# Mutating a minibinder for leucyl/phenylalanyl-tRNA--protein transferase

The target was leucyl/phenylalanyl-tRNA--protein transferase from Alphaproteobacteria.

Target sequence: MALSADIKHDRRVANDARHLAMALAYAARPSRLLHPFGFARLQVERLFSRVPRTQFLREPEEALAIPDGLVDIGGPMTPERLMAAYRRSIFPWCHVGPVKWWAPSRRAVLFLEESRIEKNLRRLLRQGKYRVTFDTAFREVMRGCAEPRAGRYALTWISPRFMEAYAKLHKMGHAHSVEVWDDEGVLAGGLYGVACGGVFFTESQFAGKRDTSKIAFVTLNRHLQHWGYKLNDGKDMTGHLAALGMREISRTEFDRIVREHENDGRPPGRWEVDPELDVAGWKPEAEA

Starting minibinder, 63 residues: MTREEKEEINVAMRELYNEIDDGFLEKEEENGELSDEDRIELFLYDIAFDLAYFIIFDLTDDD

Modelled complex:
């Protein structure tokens, strides 16, 4: 029974959710018990390093396998350090304690020409029920991403410290928001992220009303393609992202693309929706 | 432990850590670097908070 993939495979067809849960828990728990040692290892390395905490010197290839993708711990989220990390395919993420810096072994990305836009979404876009803007309510979008809807309380990684750090990037023209407004002028959905070279790194998104995050993504991705961007980075794969056309690539391939396109994209500055771009009729493959 | 209890602890731990870390950042800005004593102290806080988070959320979380 121990770590045998055959045991899990043999039981899957005949088994219910109990056997699947037991197999997953068994397979995962030894590696999760090792996570604190990975954190401690990097902290010990940092303790003996004389490199100032304000510098970012790690490379994505230094990412640990356990926990997957952990590159570095600690240091401030200054604009300089954040942008240095994004140039290296590294992003910050944590709930509590020192900031953790990540480059996952598998990265969910959208090659813009591979965008999927379902017929129902195209119909919704043509109806004009929602108005989309860029960069008009960055903090409100971050708050929407941080707070659960429908009165549920949920754990969030988007703390005030993260909000202030990304608001500074936004003022400098590196971080951008997409706002989806309903017909009453209420922020109904959105997303935010960082533009670095020819890559847009999506940090988070929310849908206050059905399909509004998809509207934000498709509108953004249409403009990104028009502006010559290569990828929209979704970080970890989800069914939502797969439905948009994202696929997984390796850390090495992702970093190669980031480096190859480091001089692409728009200069830092405020973004606006281009009224001449047809989002509902967009044919991503035709414009590659 | 309930998800709600975990979230209350999460918020409290986050606020406490940020207050501590802000103190070390202020020292670092004033002095250009942290002393060896401060570096060891920050290291110990970092280890303690990461371990506490692991115990509360990873070890007791059956996601």
């Amino acid at each position: 029974m121990a770590l045998s993939a055959d045991i899990k495979h043999d039981r899957r067809v005949a088994n219910d959710a109990r056997h699947l849960a037991m197999a997953l828990a068994y397979a995962a728990r030894p590696s999760r018990l090792l996570h604190p040692f990975g954190f401690a290892r990097l902290q010990v390395e940092r303790l003996f390093s004389r490199v100032p905490r304000t510098q970012f010197l790690r490379e994505p290839e230094e990412a640990l396998a356990i926990p997957d993708g952990l590159v570095d711990i600690g240091g401030p989220m200054t604009p300089e350090r954040l942008m240095a990390a994004y140039r290296r395919s590294i992003f910050p993420w944590c709930h509590v304690g020192p900031v953790k810096w990540w480059a996952p072994s598998r990265r969910a990305v959208l090659f813009l020409e591979e965008s999927r836009i379902e017929k129902n979404l195209r119909r919704l876009l043509r109806q004009g029920k929602y108005r989309v803007t860029f960069d008009t309510a960055f903090r409100e979008v971050m708050r929407g991403c941080a707070e659960p809807r429908a009165g549920r309380y949920a754990l969030t990684w988007i703390s005030p410290r993260f909000m202030e750090a990304y608001a500074k990037l936004h003022k400098m023209g590196h971080a951008h928001s997409v706002e989806v407004w309903d017909d009453e002028g209420v922020l109904a959905g959105g997303l935010y992220g960082v533009a670095c070279g020819g890559v847009f790194f999506t940090e988070s998104q929310f849908a206050g009303k059905r399909d509004t995050s998809k509207i934000a993504f498709v509108t953004l991705n249409r403009h990104l393609q028009h502006w010559g961007y290569k990828l929209n980075d979704g970080k970890d794969m989800t069914g939502h992202l797969a439905a948009l056309g994202m696929r997984e690539i390796s850390r090495t391939e992702f970093d190669r693309i980031v480096r190859e396109h480091e001089n692409d994209g728009r200069p830092p500055g405020r973004w606006e929706v281009d009224p001449e771009l047809d989002v509902a009729g967009w044919k991503p493959e035709a414009e590659a | 432990m309930t998800r709600e209890e975990k979230e209350e602890i999460n918020v409290a731990m986050r606020e406490l850590y940020n207050e501590i870390d802000d103190g070390f950042l202020e020292k670092e800005e004033e002095n250009g670097e942290l002393s060896d004593e401060d570096r060891i102290e920050l290291f110990l806080y970092d280890i303690a908070f990461d371990l506490a988070y692991f115990i509360i959320f990873d070890l007791t979380d059956d996601d």

All structures and mutation effects described here came from computer predictions, and none was measured.

## 1. Ile40Arg

Ile40Arg was predicted to be neutral. The isoleucine, in the binder's second helix, only grazed target Leu47, and arginine did the same. Exchanging a hydrophobic side chain for a charged one probably mattered little because the position lay at the fringe of the interface. The starting sequence remained the working design.

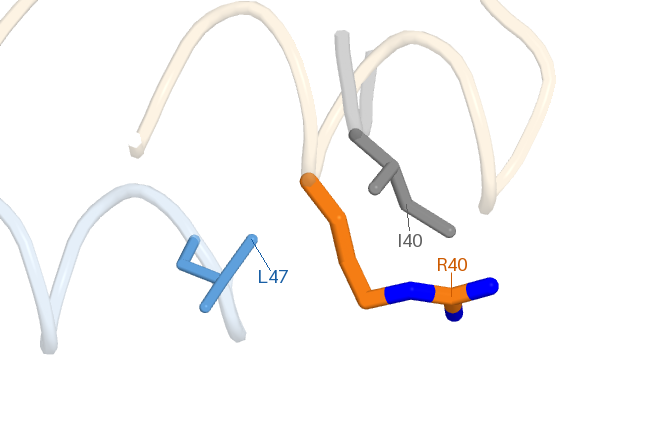
Ile40Arg beside target Leu47, with the old side chain in gray, the new one in orange and the target in blue. Each close-up shows one of several predicted models, with close polar atoms joined by dashes; the text goes by what most predictions agree on, which may be fewer bonds.

## 2. Tyr17Asp

In the first helix, Tyr17Asp was predicted to be severely deleterious and was discarded. The tyrosine had rested against target Gly97 and Pro98, a pairing that suits an aromatic ring: glycine leaves the backbone accessible, and proline offers a nonpolar ring of its own. A short, charged aspartate would cover that surface poorly, although the mutant could not be placed reliably enough to read its contacts.

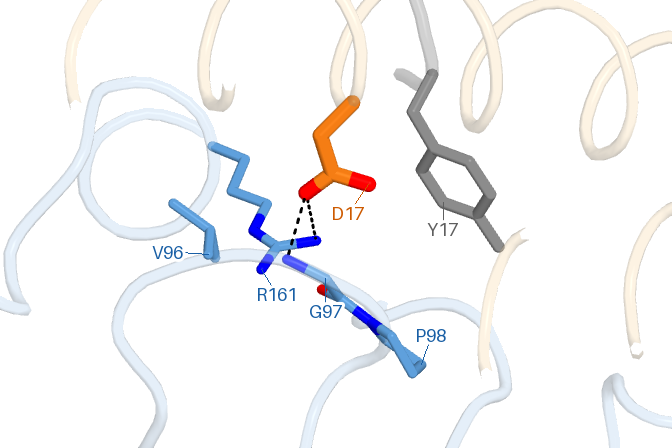
Tyr17Asp with target Val96, Gly97, Pro98 and Arg161.

## 3. Glu7Ile and Val11Tyr

Together, the first-helix mutations Glu7Ile and Val11Tyr were predicted to be beneficial, and both entered the working design. Ile7 kept the glutamate's contacts with target Tyr153 and Leu155 and added Ala154. Where Val11 had made no consistent contact, Tyr11 reached target Ala154 and hydrogen-bonded to its backbone. The binder shifted, and its Glu4 also met target Tyr153.

A nonpolar side chain at position 7 and a longer reach at position 11 both plausibly suited this largely hydrophobic stretch of loop, but this mutant could not separate their contributions.

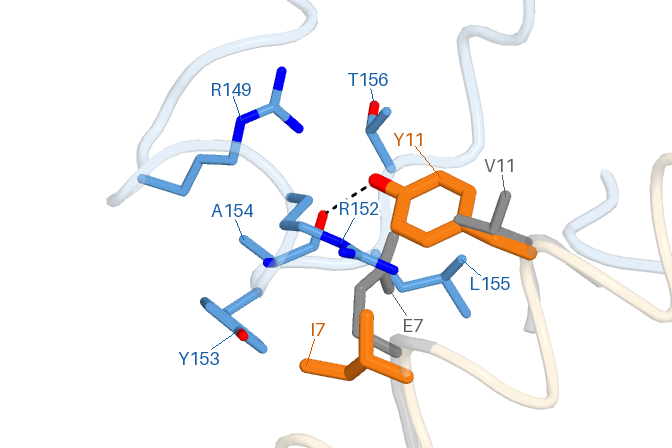
Glu7Ile and Val11Tyr with target Tyr153, Ala154, Leu155 and Thr156.

## 4. Leu59Val

Leu59Val, in the loop after the binder's second helix, was predicted to be helpful and was carried forward. Leucine had only brushed target Leu33, and valine had no regular partner, so the local contacts did not explain the gain.

Elsewhere, binder Tyr11 added a hydrogen bond to the backbone of target Thr156, and binder Tyr53 settled against target Leu155. Binder Phe54 left target Leu33 and Pro36, while binder Arg3 approached another positive charge, target Arg152. The benefit may have been indirect, through a closer fit around the two tyrosines.

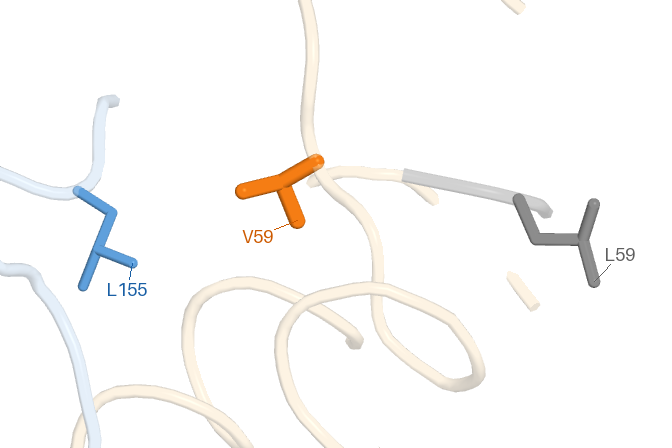
Leu59Val with target Leu155, the old binder superimposed on the new pose.

## 5. Tyr53Leu

The second-helix mutation Tyr53Leu was predicted to be very harmful, and the working design kept its tyrosine. That residue had hydrogen-bonded to target His95 and nestled against His95, Val96 and Leu155. Leucine, with neither ring nor hydroxyl, contacted target Phe39 instead.

The binder moved and found some new contacts, but its Tyr11 lost its hydrogen bonds to the target backbone and its Met13 left target Val96. This suggested that Tyr53 helped hold the first helix in place too.

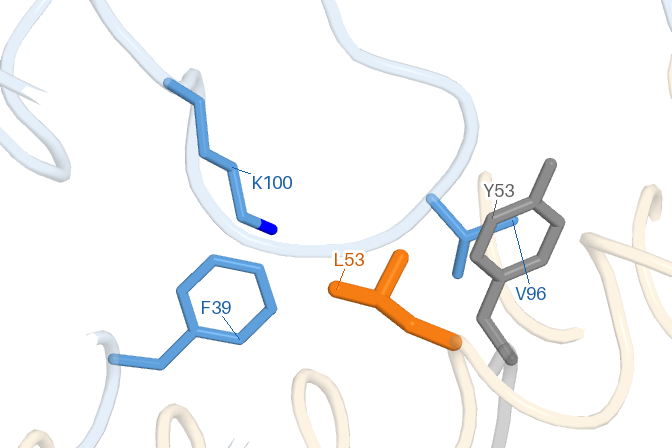
Tyr53Leu with target Phe39, Val96 and Lys100, the old binder overlaid on the new pose.

## 6. Ile7Met and Asn10Leu

Pairing Ile7Met with Asn10Leu in the first helix was predicted to be deleterious, so neither was kept. Both positions retained their target partners: Tyr153, Ala154 and Leu155 for Met7, and Val96 and Leu155 for Leu10. However, binder Glu4 lost target Tyr153, and binder Tyr11 no longer hydrogen-bonded to target Ala154 and Thr156. The new shapes may have disturbed the fit of their neighbors, though neither mutation could be blamed individually.

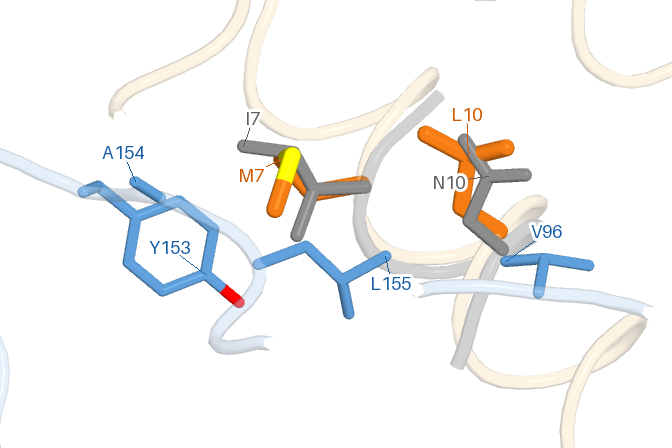
Ile7Met and Asn10Leu with target Val96, Tyr153, Ala154 and Leu155.

## 7. Asp46Arg

Asp46Arg, a charge reversal in the second helix, was predicted to be strongly deleterious and was dropped. Aspartate had lain against target Gln43 and Pro98, with a hydrogen bond to Gln43. Arginine touched the same residues but lost that bond and brought its positive charge near target Arg53. Binder Leu25 also parted from target Pro76.

Repulsion and added bulk were plausible causes, and a new hydrogen bond from binder Asp50 to target Gln43 evidently did not compensate.

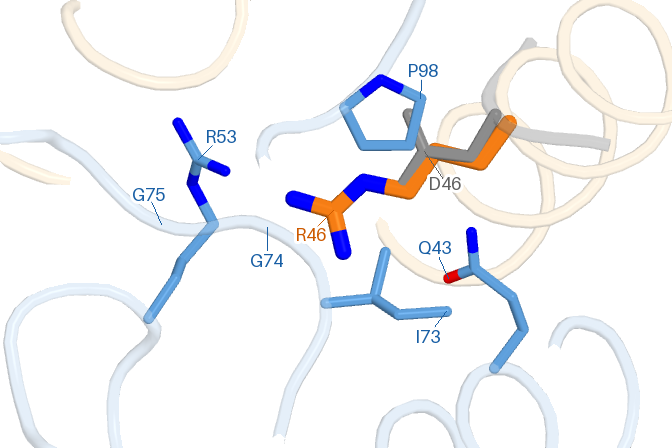
Asp46Arg with target Gln43, Arg53, Gly75 and Pro98.

## 8. Tyr53Asn

Tyr53Asn was predicted to be highly harmful, leaving the working design unchanged. Asparagine can form hydrogen bonds, but here it made only glancing contact with target His95, Val96 and Lys100, replacing neither the tyrosine's bond to His95 nor its packing. Binder Ile7 lost target Leu155, and binder Tyr11 again lost its hydrogen bonds to the target backbone.

With both a nonpolar and a polar substitute faring badly, position 53 appeared to need tyrosine's combination of reach, ring and hydroxyl.

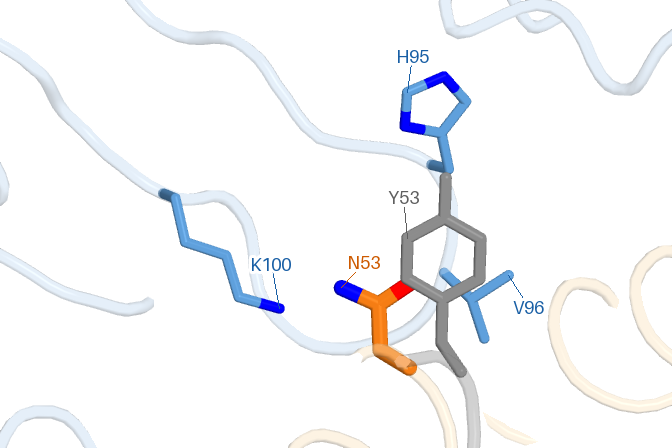
Tyr53Asn with target His95, Val96 and Lys100, the old binder aligned to the new pose.

## 9. Tyr11Asn

Back in the first helix, Tyr11Asn was predicted to be severely deleterious and was not retained. Tyrosine had leaned on target Tyr153 and Leu155 while hydrogen-bonding to the backbone of Ala154 and Thr156. Asparagine made no lasting contact, probably because it was too short to span the gap. The binder repositioned, gaining contacts around target Arg32 and Pro36, while its Ile7 and Tyr53 both let go of target Leu155.

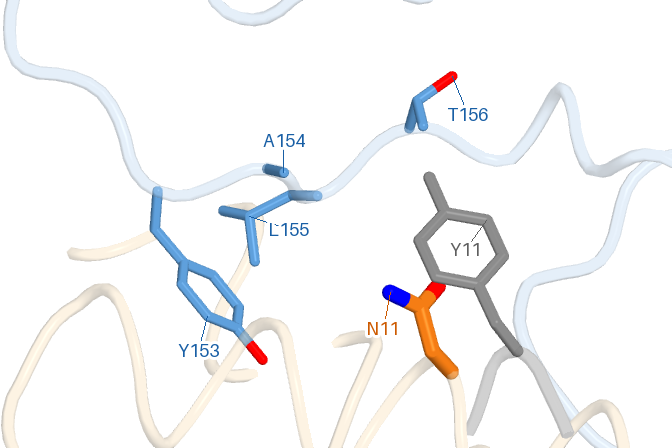
Tyr11Asn with target Tyr153, Ala154, Leu155 and Thr156.

## 10. Tyr17Val

The Tyr17Val mutation was predicted to be very harmful and was set aside. Valine still touched target Gly97 but lacked the tyrosine's contact with Pro98. The pose changed, and hydrogen bonds to the target backbone disappeared at binder Tyr11 and between binder Arg39 and target Leu47.

Aspartate had also fared badly here, so the shared problem was probably the loss of a broad ring able to cover both target Gly97 and Pro98.

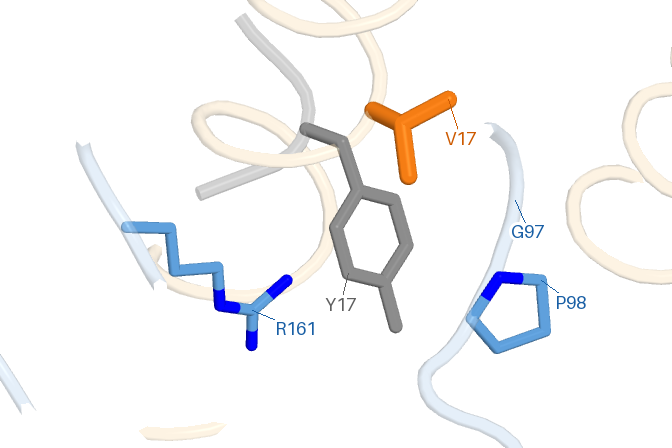
Tyr17Val with target Gly97, Pro98 and Arg161.

## 11. Tyr11Asp

Tyr11Asp was predicted to be strongly deleterious, so tyrosine stayed. Aspartate merely skimmed target Leu155, giving up the ring's packing and the hydrogen bonds to target Ala154 and Thr156. As the binder shifted, its Tyr53 lost target Leu155, its Arg39 stopped packing against target Leu47, and its Asp46 lost the hydrogen bond to target Gln43. As with asparagine, a short polar side chain seemed unable to anchor this end of the helix.

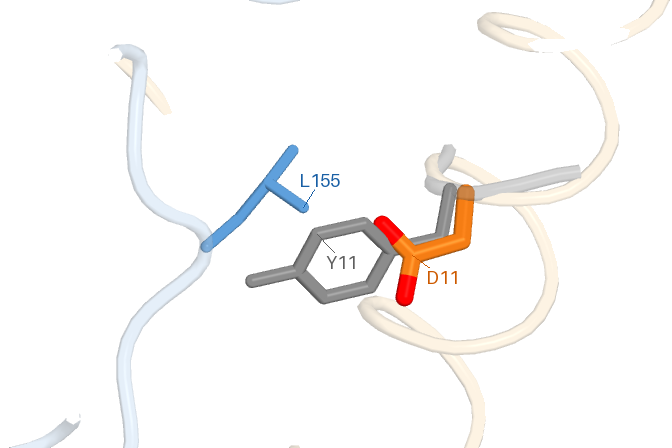
Tyr11Asp with target Leu155, the old binder superimposed on the new pose.

## 12. Asp46Gly

Asp46Gly was predicted to be beneficial and became part of the working design. Glycine gave up the aspartate's hydrogen bond and had only faint contact with target Gln43 and Pro98. Its neighbors took over: binder Asp50 and the backbone of binder Ile47 hydrogen-bonded to target Gln43, although Asp50 left target Phe39. Binder Leu25 also gained contact with target Gly75.

Glycine usually costs a helix some stability, but removing the side chain may have let the surfaces settle together. A tight space would also fit the poor result with bulky arginine.

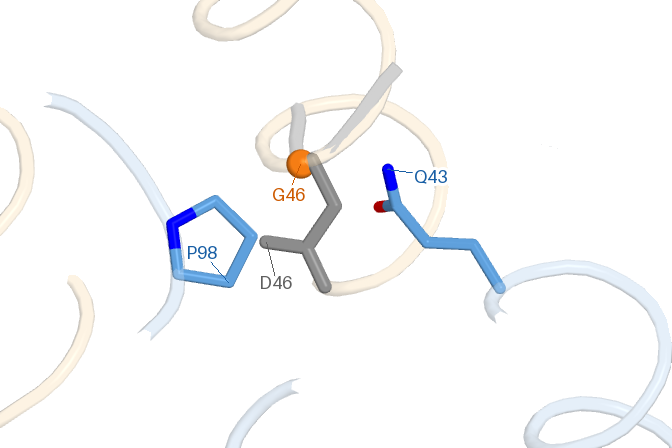
Asp46Gly with target Gln43 and Pro98.

## 13. Ile7Leu

An exchange of isomers, Ile7Leu, was predicted to be harmful and was not adopted. Leucine contacted target Tyr153, Ala154 and Leu155 just as isoleucine had. Nearby, binder Glu4 lost target Tyr153 and binder Asn10 lost target Val96, but other contacts formed and the like charges of binder Arg3 and target Arg152 separated.

These mixed changes offered no clear explanation. Isoleucine's branch close to the backbone may have fitted the loop better, which would agree with the earlier mutant containing Met7.

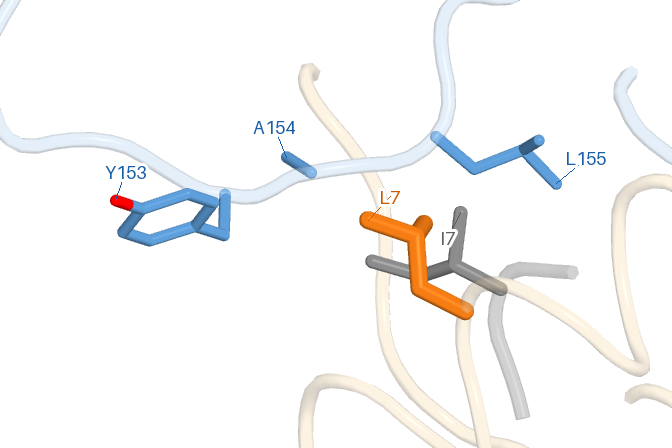
Ile7Leu with target Tyr153, Ala154 and Leu155.

## 14. Tyr11Phe

Removing a hydroxyl through Tyr11Phe was predicted to be deleterious, and the working design stood. Phenylalanine still lay against target Tyr153 and Leu155, but its side chain could not hydrogen-bond to the backbone of Ala154 or Thr156. The binder shifted: its Phe54 gained target Arg32, Leu33 and Pro36, while its Ile7 and Tyr53 lost target Leu155.

The setback was milder than those from asparagine and aspartate in the previous working design, suggesting that both ring and hydroxyl contributed.

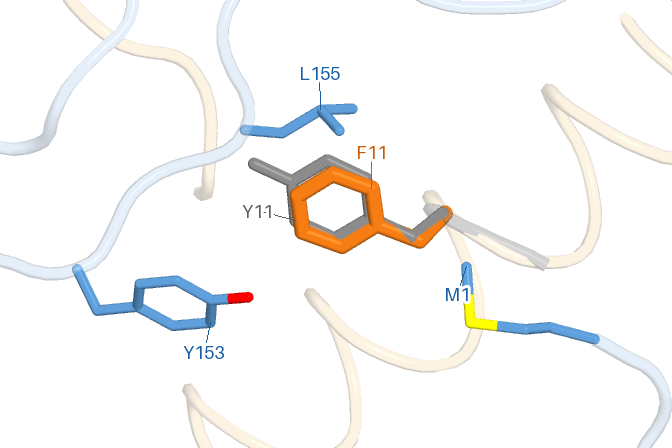
Tyr11Phe with target Met1, Tyr153 and Leu155, the old binder overlaid on the new pose.

## What the predictions favored

The best design overall carried Glu7Ile, Val11Tyr, Asp46Gly and Leu59Val. It was predicted to be far better than the starting binder, with a confidently modelled interface.

Final sequence: MTREEKIEINYAMRELYNEIDDGFLEKEEENGELSDEDRIELFLYGIAFDLAYFIIFDVTDDD

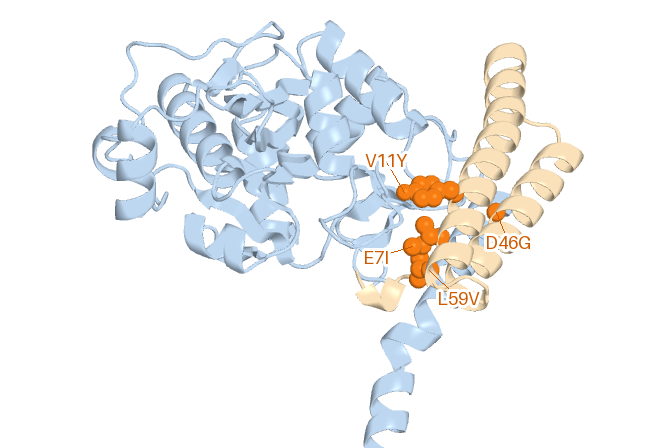
The final complex, with the target in pale blue, the binder in pale orange and side chains that differ from the start as orange spheres.

Above all, the predictions favored tyrosines against the target's loops. Binder Tyr11 supplied a ring for target Tyr153 and Leu155 and a hydroxyl for the neighboring backbone. Binder Tyr17 covered target Gly97 and Pro98, while binder Tyr53 bridged target His95, Val96 and Leu155. Isoleucine was preferred at binder position 7, glycine at 46 and, for less clear reasons, valine at 59. Position 40 tolerated either isoleucine or arginine.

Around these positions, the final model paired acidic binder residues with basic target ones: Asp21 and Asp22 with Arg161, Glu28 with Arg53, Asp50 with Lys100, Asp58 with Arg32, and Asp62 with Arg152. No mutant tested those salt bridges directly.

The predictions argued against shrinking any of the three anchoring tyrosines, removing the hydroxyl at binder position 11, reshaping binder Ile7, or placing a bulky positive side chain at binder position 46, near target Arg53.